The target is a bacteriocin immunity protein from Streptococcus.

Target sequence: MNKECHSLYRQIQLSYGNAGIRENEELSQMLLTASNQLIRSENVSLVAARLNRQLDLYLASHALKLPQAMLVLKQKLQVEAQNYRVAKVPSVMLTLFGFGKK

Starting binder sequence: NEEEEEEEEEREEFIKLILMVIDNLFSMLVEEIAKLILRVKEHGEKEAAKAKMKSSIKEIKRLASLLKIVIEELEKELQ

In silico complex, binder last:
């Protein structure tokens, strides 16, 4: 795994070490899924984007409340997912405005 | 004073979180609309395309509902 993969994986492990997060079935399942995806794919940007989306949906459906450890993780995910979104945004714009060759 | 400055900084960080959630929900909504556009172009299996379109419409409704809720929270923070 590259440096960014190891860094994100460690942050996910630290978050999972929090008892409040482990006892939250929805949050703990998100972390487990993300950890497995990191190990299998080593695609940091994609895994961060997926986990960040899940956390945004969780926040929206849970009164914008998230344990502090998950907020710290989300800050890191936002950076890593931003790299993925930058690579994807030109393609989405091309699709919406008809510039893409499909 | 320092307590007031800390509270304003926390409020500003909360507003930034809300705006990030709004931006990401909007991106998810755009993606579901793109799925609908592609499914309208499918040939031959109208029942399968119809089921996928119903699924996308359901997700669009859910995302719109969540977006409304989050925007209302932003409105409260700006009062």
């Amino acid at each position: 795994m590259n440096k960014e993969c190891h860094s994100l994986y460690r942050q996910i492990q630290l978050s999972y070490g929090n008892a409040g997060i482990r006892e939250n079935e929805e949050l703990s399942q998100m972390l487990l899924t993300a950890s497995n995806q990191l190990i299998r794919s080593e695609n940091v940007s994609l895994v961060a984007a997926r986990l960040n989306r899940q956390l945004d949906l969780y926040l929206a459906s849970h009164a914008l409340k998230l344990p502090q450890a998950m907020l710290v993780l989300k800050q890191k995910l936002q950076v890593e997912a931003q790299n993925y979104r930058v690579a994807k945004v030109p393609s989405v714009m091309l699709t919406l405005f008809g510039f893409g060759k499909k | 004073n320092e307590e007031e400055e800390e509270e304003e900084e926390e409020r500003e960080e909360f507003i930034k979180l809300i705006l990030m959630v709004i931006d990401n929900l909007f991106s998810m909504l755009v993606e579901e609309i793109a799925k609908l556009i592609l499914r309208v172009k499918e040939h031959g299996e109208k029942e399968a395309a119809k089921a996928k379109m119903k699924s996308s419409i359901k997700e669009i409704k859910r995302l719109a509902s969540l977006l409304k809720i989050v925007i209302e929270e932003l409105e409260k923070e700006l009062q």

Every structure and binding effect here is a computational prediction, not something measured in a laboratory.

What do F14->P and D23->Y do to the starting binder?

Prediction: Binding is about unchanged, so the start remains the incumbent. In the binder's first helix, proline gives up F14's contact with target L64, while tyrosine trades a salt bridge to target R85 for a brush with target M93. The binder also shifts position, and the contacts don't explain why these losses cost so little.

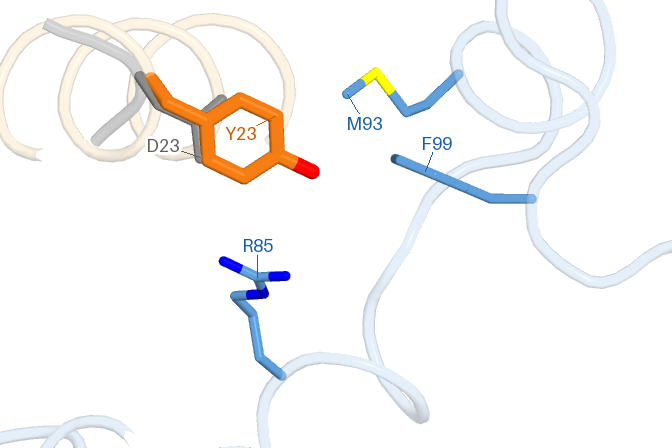
D23->Y near target R85, M93 and F99, with the old side chain gray, the new one orange and target residues blue. These views use one predicted model apiece and draw its polar contacts as dashes; a bond that most other predictions lack is treated as absent in the text.

How about I18->F with E31->M?

Prediction: Binding is greatly reduced. In the incumbent, I18 rests against target L64, and E31 forms salt bridges with target R53 and K88. Methionine has no charge to offer those partners, but without a reliable bound structure, neither substitution can be singled out.

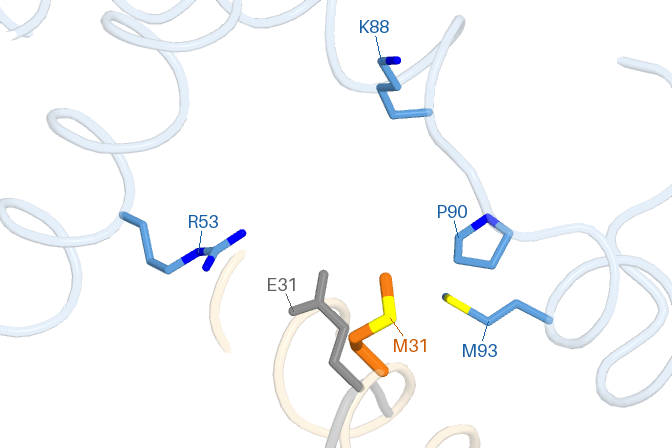
E31->M with target R53, K88, P90 and M93.

What if E31->M comes with L25->Q?

Prediction: This design ranks far worse and has no dependable binding position. L25 only grazes target L57 and A60, so polar glutamine may disturb the binder's own packing on top of the lost charge at 31.

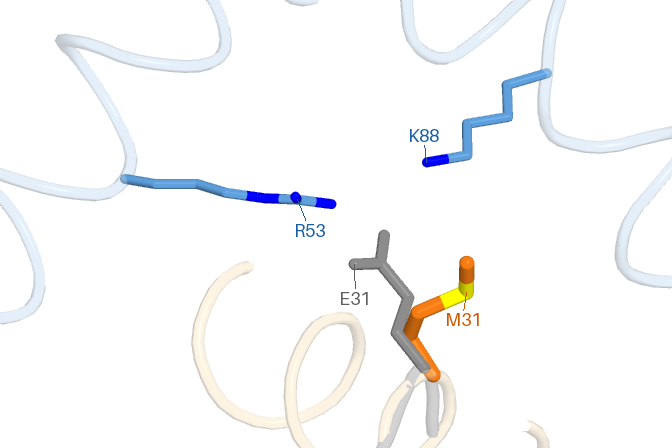
E31->M laid onto the incumbent's pose, beside target R53 and K88.

And E31->M with L38->I?

Prediction: The pair is expected to impair binding. M31 merely brushes target P90, and I38 skims target V92 where leucine had no lasting contact. The missing salt bridges to target R53 and K88 are the likeliest cost.

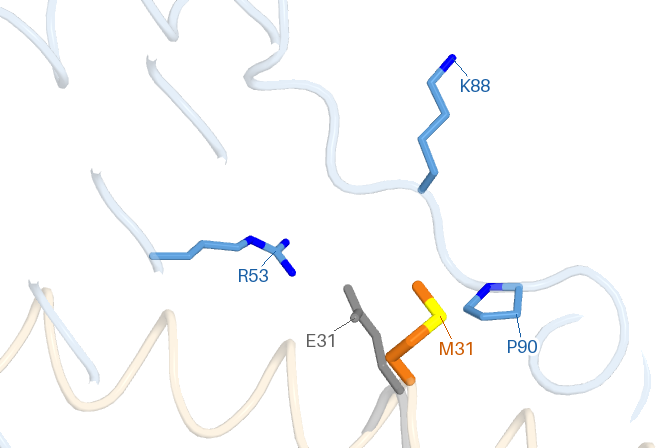
E31->M near target R53, K88 and P90.

What comes of K41->R and I69->L?

Prediction: Binding is improved, and this design becomes the incumbent. Neither lysine nor arginine at 41 holds a steady target contact here, and position 69, in the second helix, grazes target A60 either way. Neighboring V70 gains packing against target L64, so a subtle repacking may be responsible, though the credit belongs to the pair.

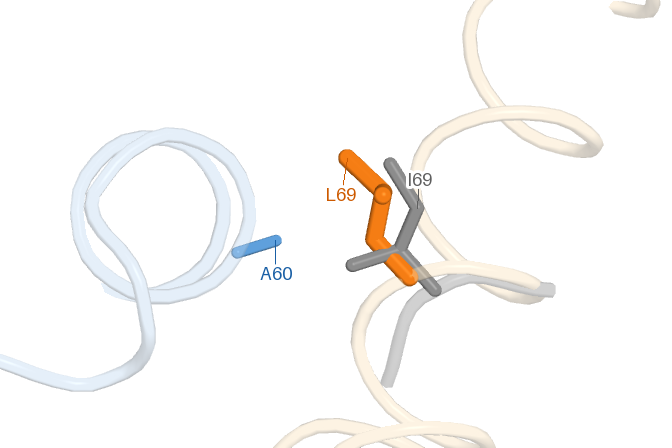
I69->L beside target A60.

How do R62->Y and L69->Y fare on this incumbent?

Prediction: The design is expected to bind more weakly. Position 62 moves its glancing contact from target L57 to S61, and Y69 settles against target A63. Binder V21 leaves target L64 for D56, a possibly poorer partner for a nonpolar side chain, although binder D23 gains a salt bridge to target R85.

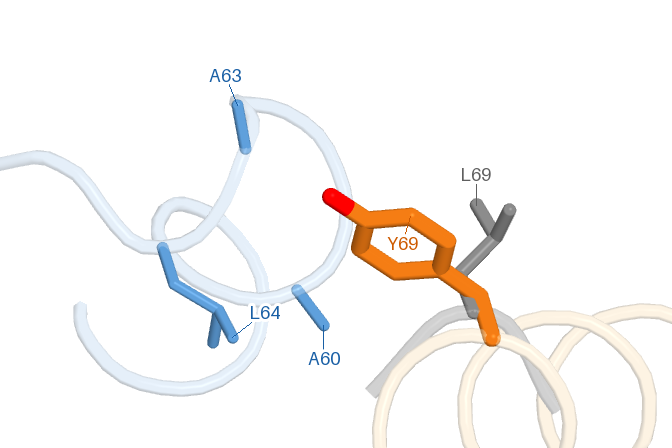
L69->Y with target A60, A63 and L64.

What happens with M20->Y and E31->D?

Prediction: Binding is sharply reduced. Flexible M20 lies against target Q78, which the rigid tyrosine hardly reaches. Aspartate keeps the charge at 31 but loses the salt bridge to target R53, plausibly because it is shorter. The binder also loses packing against target L71 and M93.

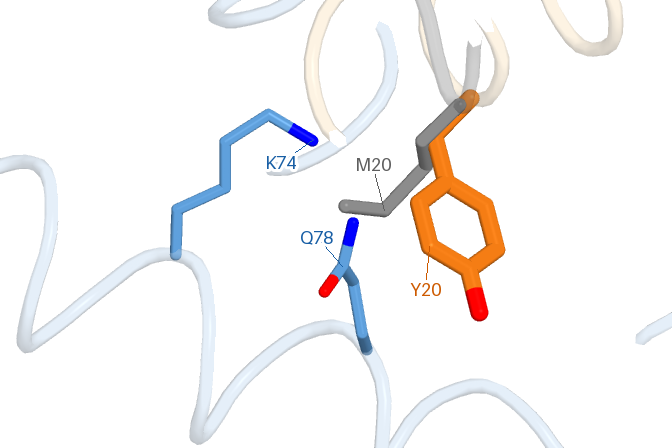
M20->Y near target K74 and Q78.

What is the effect of I37->T and V70->A?

Prediction: The pair is expected to be harmless, but with no clear gain the incumbent stays. Threonine lets go of target L96, and alanine keeps only a trace of valine's contact with target A60 and L64. New packing, from binder M28 to target D56 and binder E73 to target A63, may compensate.

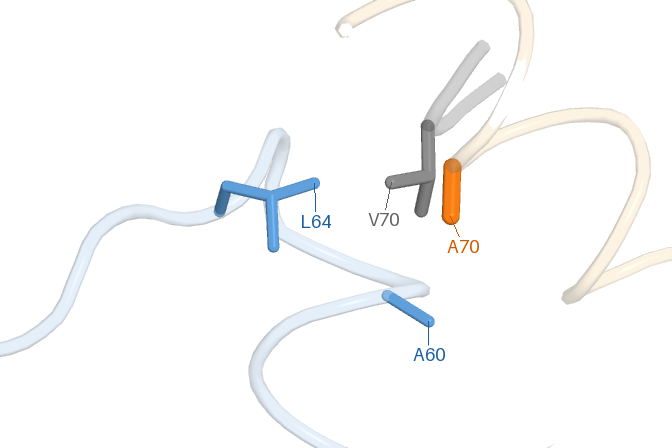
V70->A beside target A60 and L64.

Where do I18->M and M20->Y lead?

Prediction: The design ranks far worse. The original residues pack against target L64 and Q78, respectively, and their replacements cannot be placed with confidence. M20->Y now features in two large setbacks, which casts suspicion on it without isolating it.

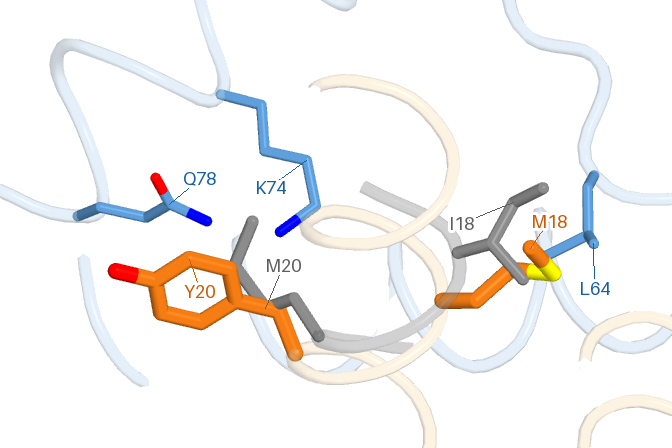
M20->Y and I18->M with target L64, K74 and Q78.

What about E32->D and E73->L?

Prediction: Binding is essentially unchanged, and the incumbent stands. Position 73 moves its packing from target L64 to A63. D32 forms a salt bridge with target R53, which E32 only brushed, while binder E31 loses its own. One acid appears to stand in for the other.

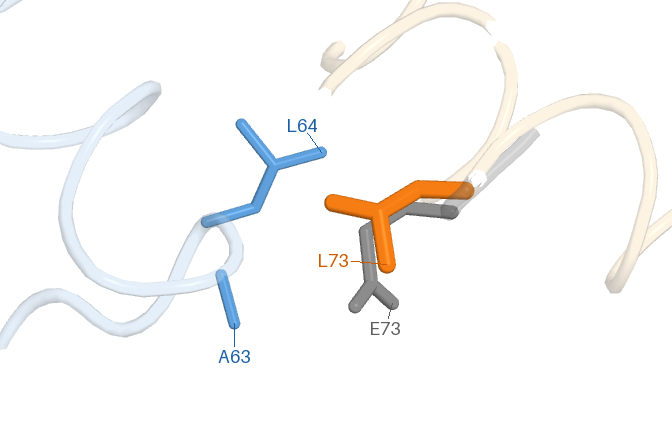
E73->L near target A63 and L64.

How does the binder respond to N24->H and M28->D?

Prediction: The substitutions are expected to be very harmful, and no trustworthy complex emerges. N24 hydrogen-bonds to target D56, Q78 and R85, while M28 lies against target R53 and L57. A histidine ring may fit that polar network poorly, and aspartate puts a short, charged group where a long nonpolar one packed.

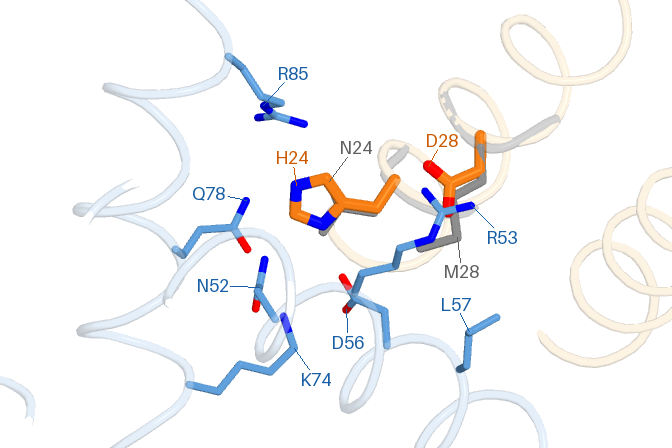
N24->H and M28->D laid onto the incumbent's pose, with target R53, D56, L57, Q78 and R85.

What follows from I18->A and L25->A?

Prediction: Binding is strongly reduced. A18 scarcely reaches target L64, and A25 drops leucine's light contacts with target L57 and A60. The binder shifts, and its V21 and M28 come off target L64 and L57, respectively. Together, the alanines probably leave too little nonpolar bulk to seat the helix.

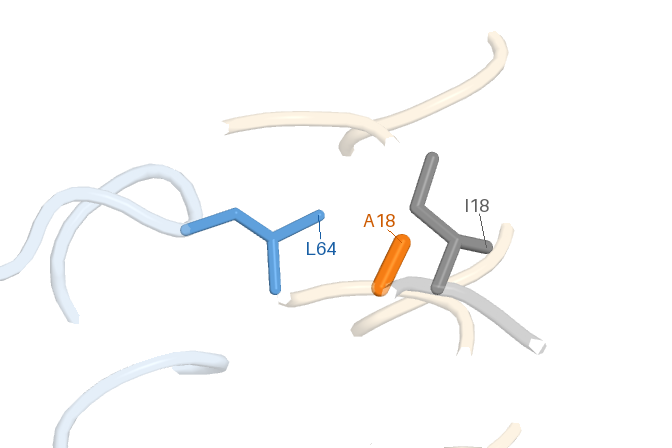
I18->A beside target L64.

And I18->W with R62->Y?

Prediction: The design ranks about the same, so neither substitution is kept. Tryptophan packs against target L64 as isoleucine did, suggesting there is room for a large side chain, and Y62 makes firmer contact with target L57. Binder E31 again loses target R53 as another acid, binder E59, picks it up.

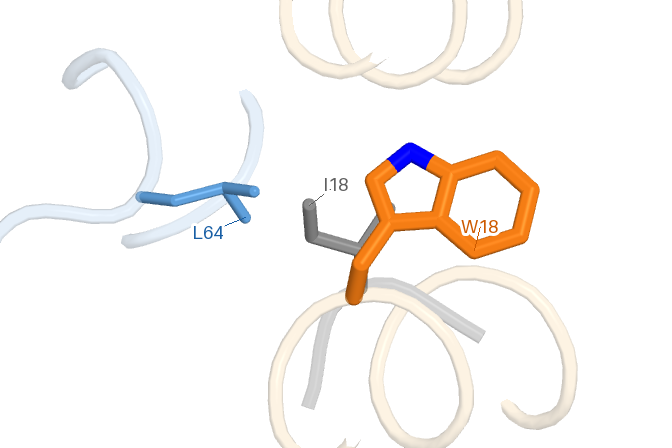
I18->W beside target L64.

What do N24->D and S27->F bring?

Prediction: The design is expected to bind more tightly and becomes the incumbent. D24 hydrogen-bonds to target N52 and Q78 and forms salt bridges with target K74 and R85, which may offset the like charge of nearby target D56. Where serine just grazed target R85, F27 lays its ring against target R85 and V89. Binder D23 also gains a salt bridge to that arginine. Either substitution, or both, could drive the gain.

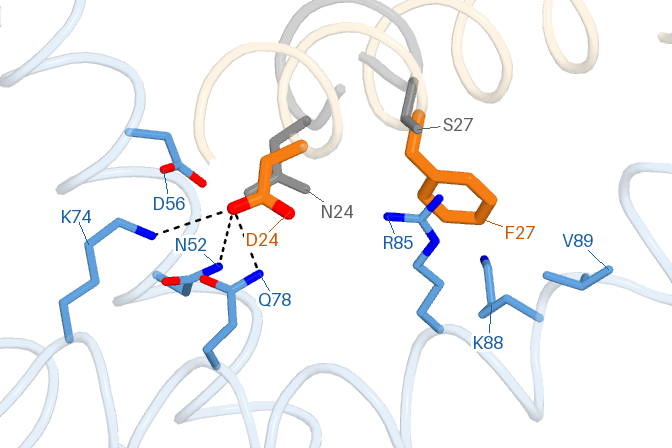
N24->D and S27->F among target N52, D56, K74, Q78, R85 and V89.

How do D23->L and E42->Y compare with this incumbent?

Prediction: Binding is reduced. Position 42 has no stable target contact before or after. Leucine cannot keep D23's salt bridge to target R85, and binder D24 loses its own to target K74, so a weakened charge network is a reasonable explanation.

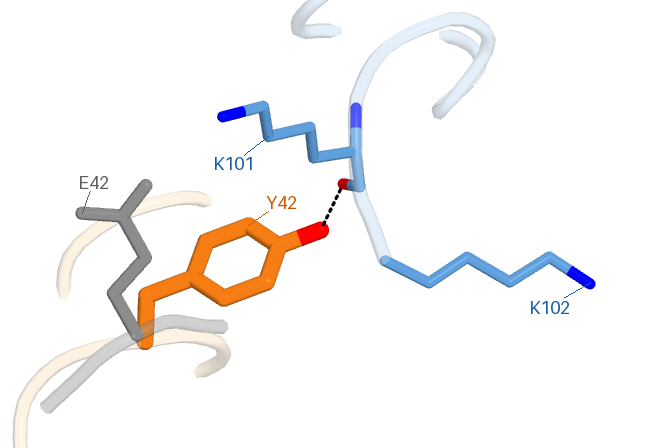
E42->Y with target K101 and K102.

What if the substitutions are F27->D and L66->H?

Prediction: They are expected to impair binding severely. Histidine preserves leucine's packing against target A60 and S61. D27, however, abandons target R85 and V89 for faint contacts with target R53 and K88, and binder D24 loses its salt bridges. That points toward position 27, whose ring may help organize the neighboring charges.

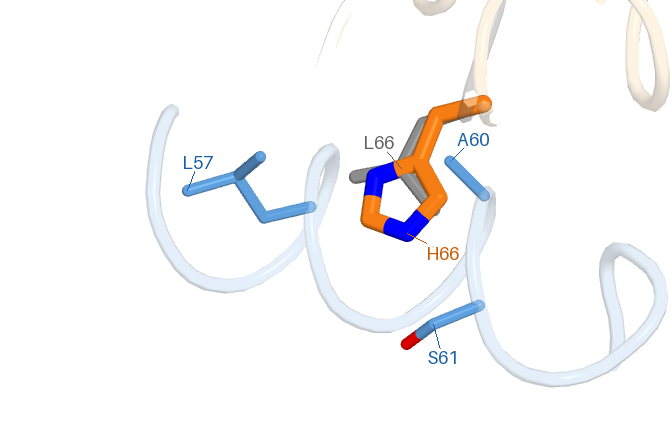
L66->H near target L57, A60 and S61.

How do L17->Y and R41->A play out?

Prediction: The design ranks far worse. Y17 keeps contact with target L59 and L71 but not K74, while binder F14 and V21 come away from target L64 and L59, respectively, perhaps displaced by the ring. Alanine also removes the hydrogen bond that R41 makes to the backbone of target T95 in this incumbent.

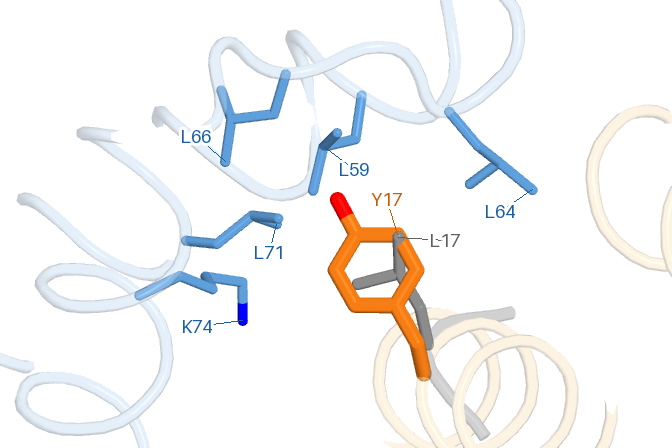
L17->Y with target L59, L64, L71 and K74.

The best design overall carries N24->D, S27->F, K41->R and I69->L. It ranks far better than the start, and its interface is predicted with confidence.

Final binder sequence: NEEEEEEEEEREEFIKLILMVIDDLFFMLVEEIAKLILRVREHGEKEAAKAKMKSSIKEIKRLASLLKLVIEELEKELQ

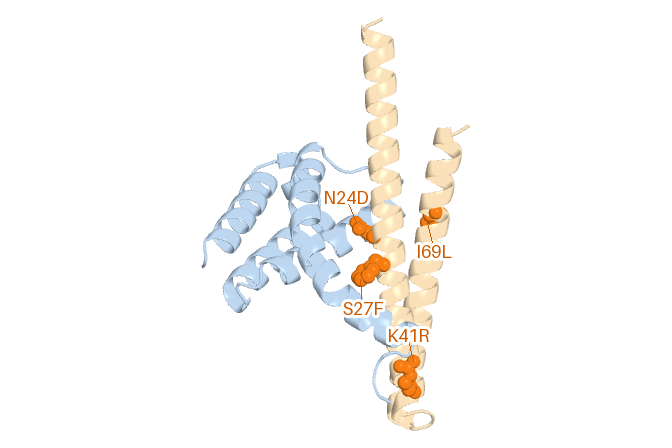
The final complex, with the target pale blue, the binder pale orange and side chains that differ from the start as orange spheres.

For this target, the predictions favor a first helix that combines nonpolar packing with well-placed acids. Binder L17, I18 and V21 cover the patch formed by target L59, L64 and L71, with L66 and V70 adding second-helix contacts around target A60. Flexible methionines suit binder positions 20 and 28. Aspartate at 24 together with phenylalanine at 27, supported by D23, engages the region around target K74, R85 and V89. Target R53 appears to want an acidic partner, here binder E31, and binder I37, L38 and R41 extend the interface to target T95.

The predictions argue against leaving target R53 without an acid, shrinking binder positions 18 and 25 together, or placing tyrosine at 17 or 20 or aspartate at 27 or 28. Because every substitution comes paired with another, these warnings about single positions remain inferences.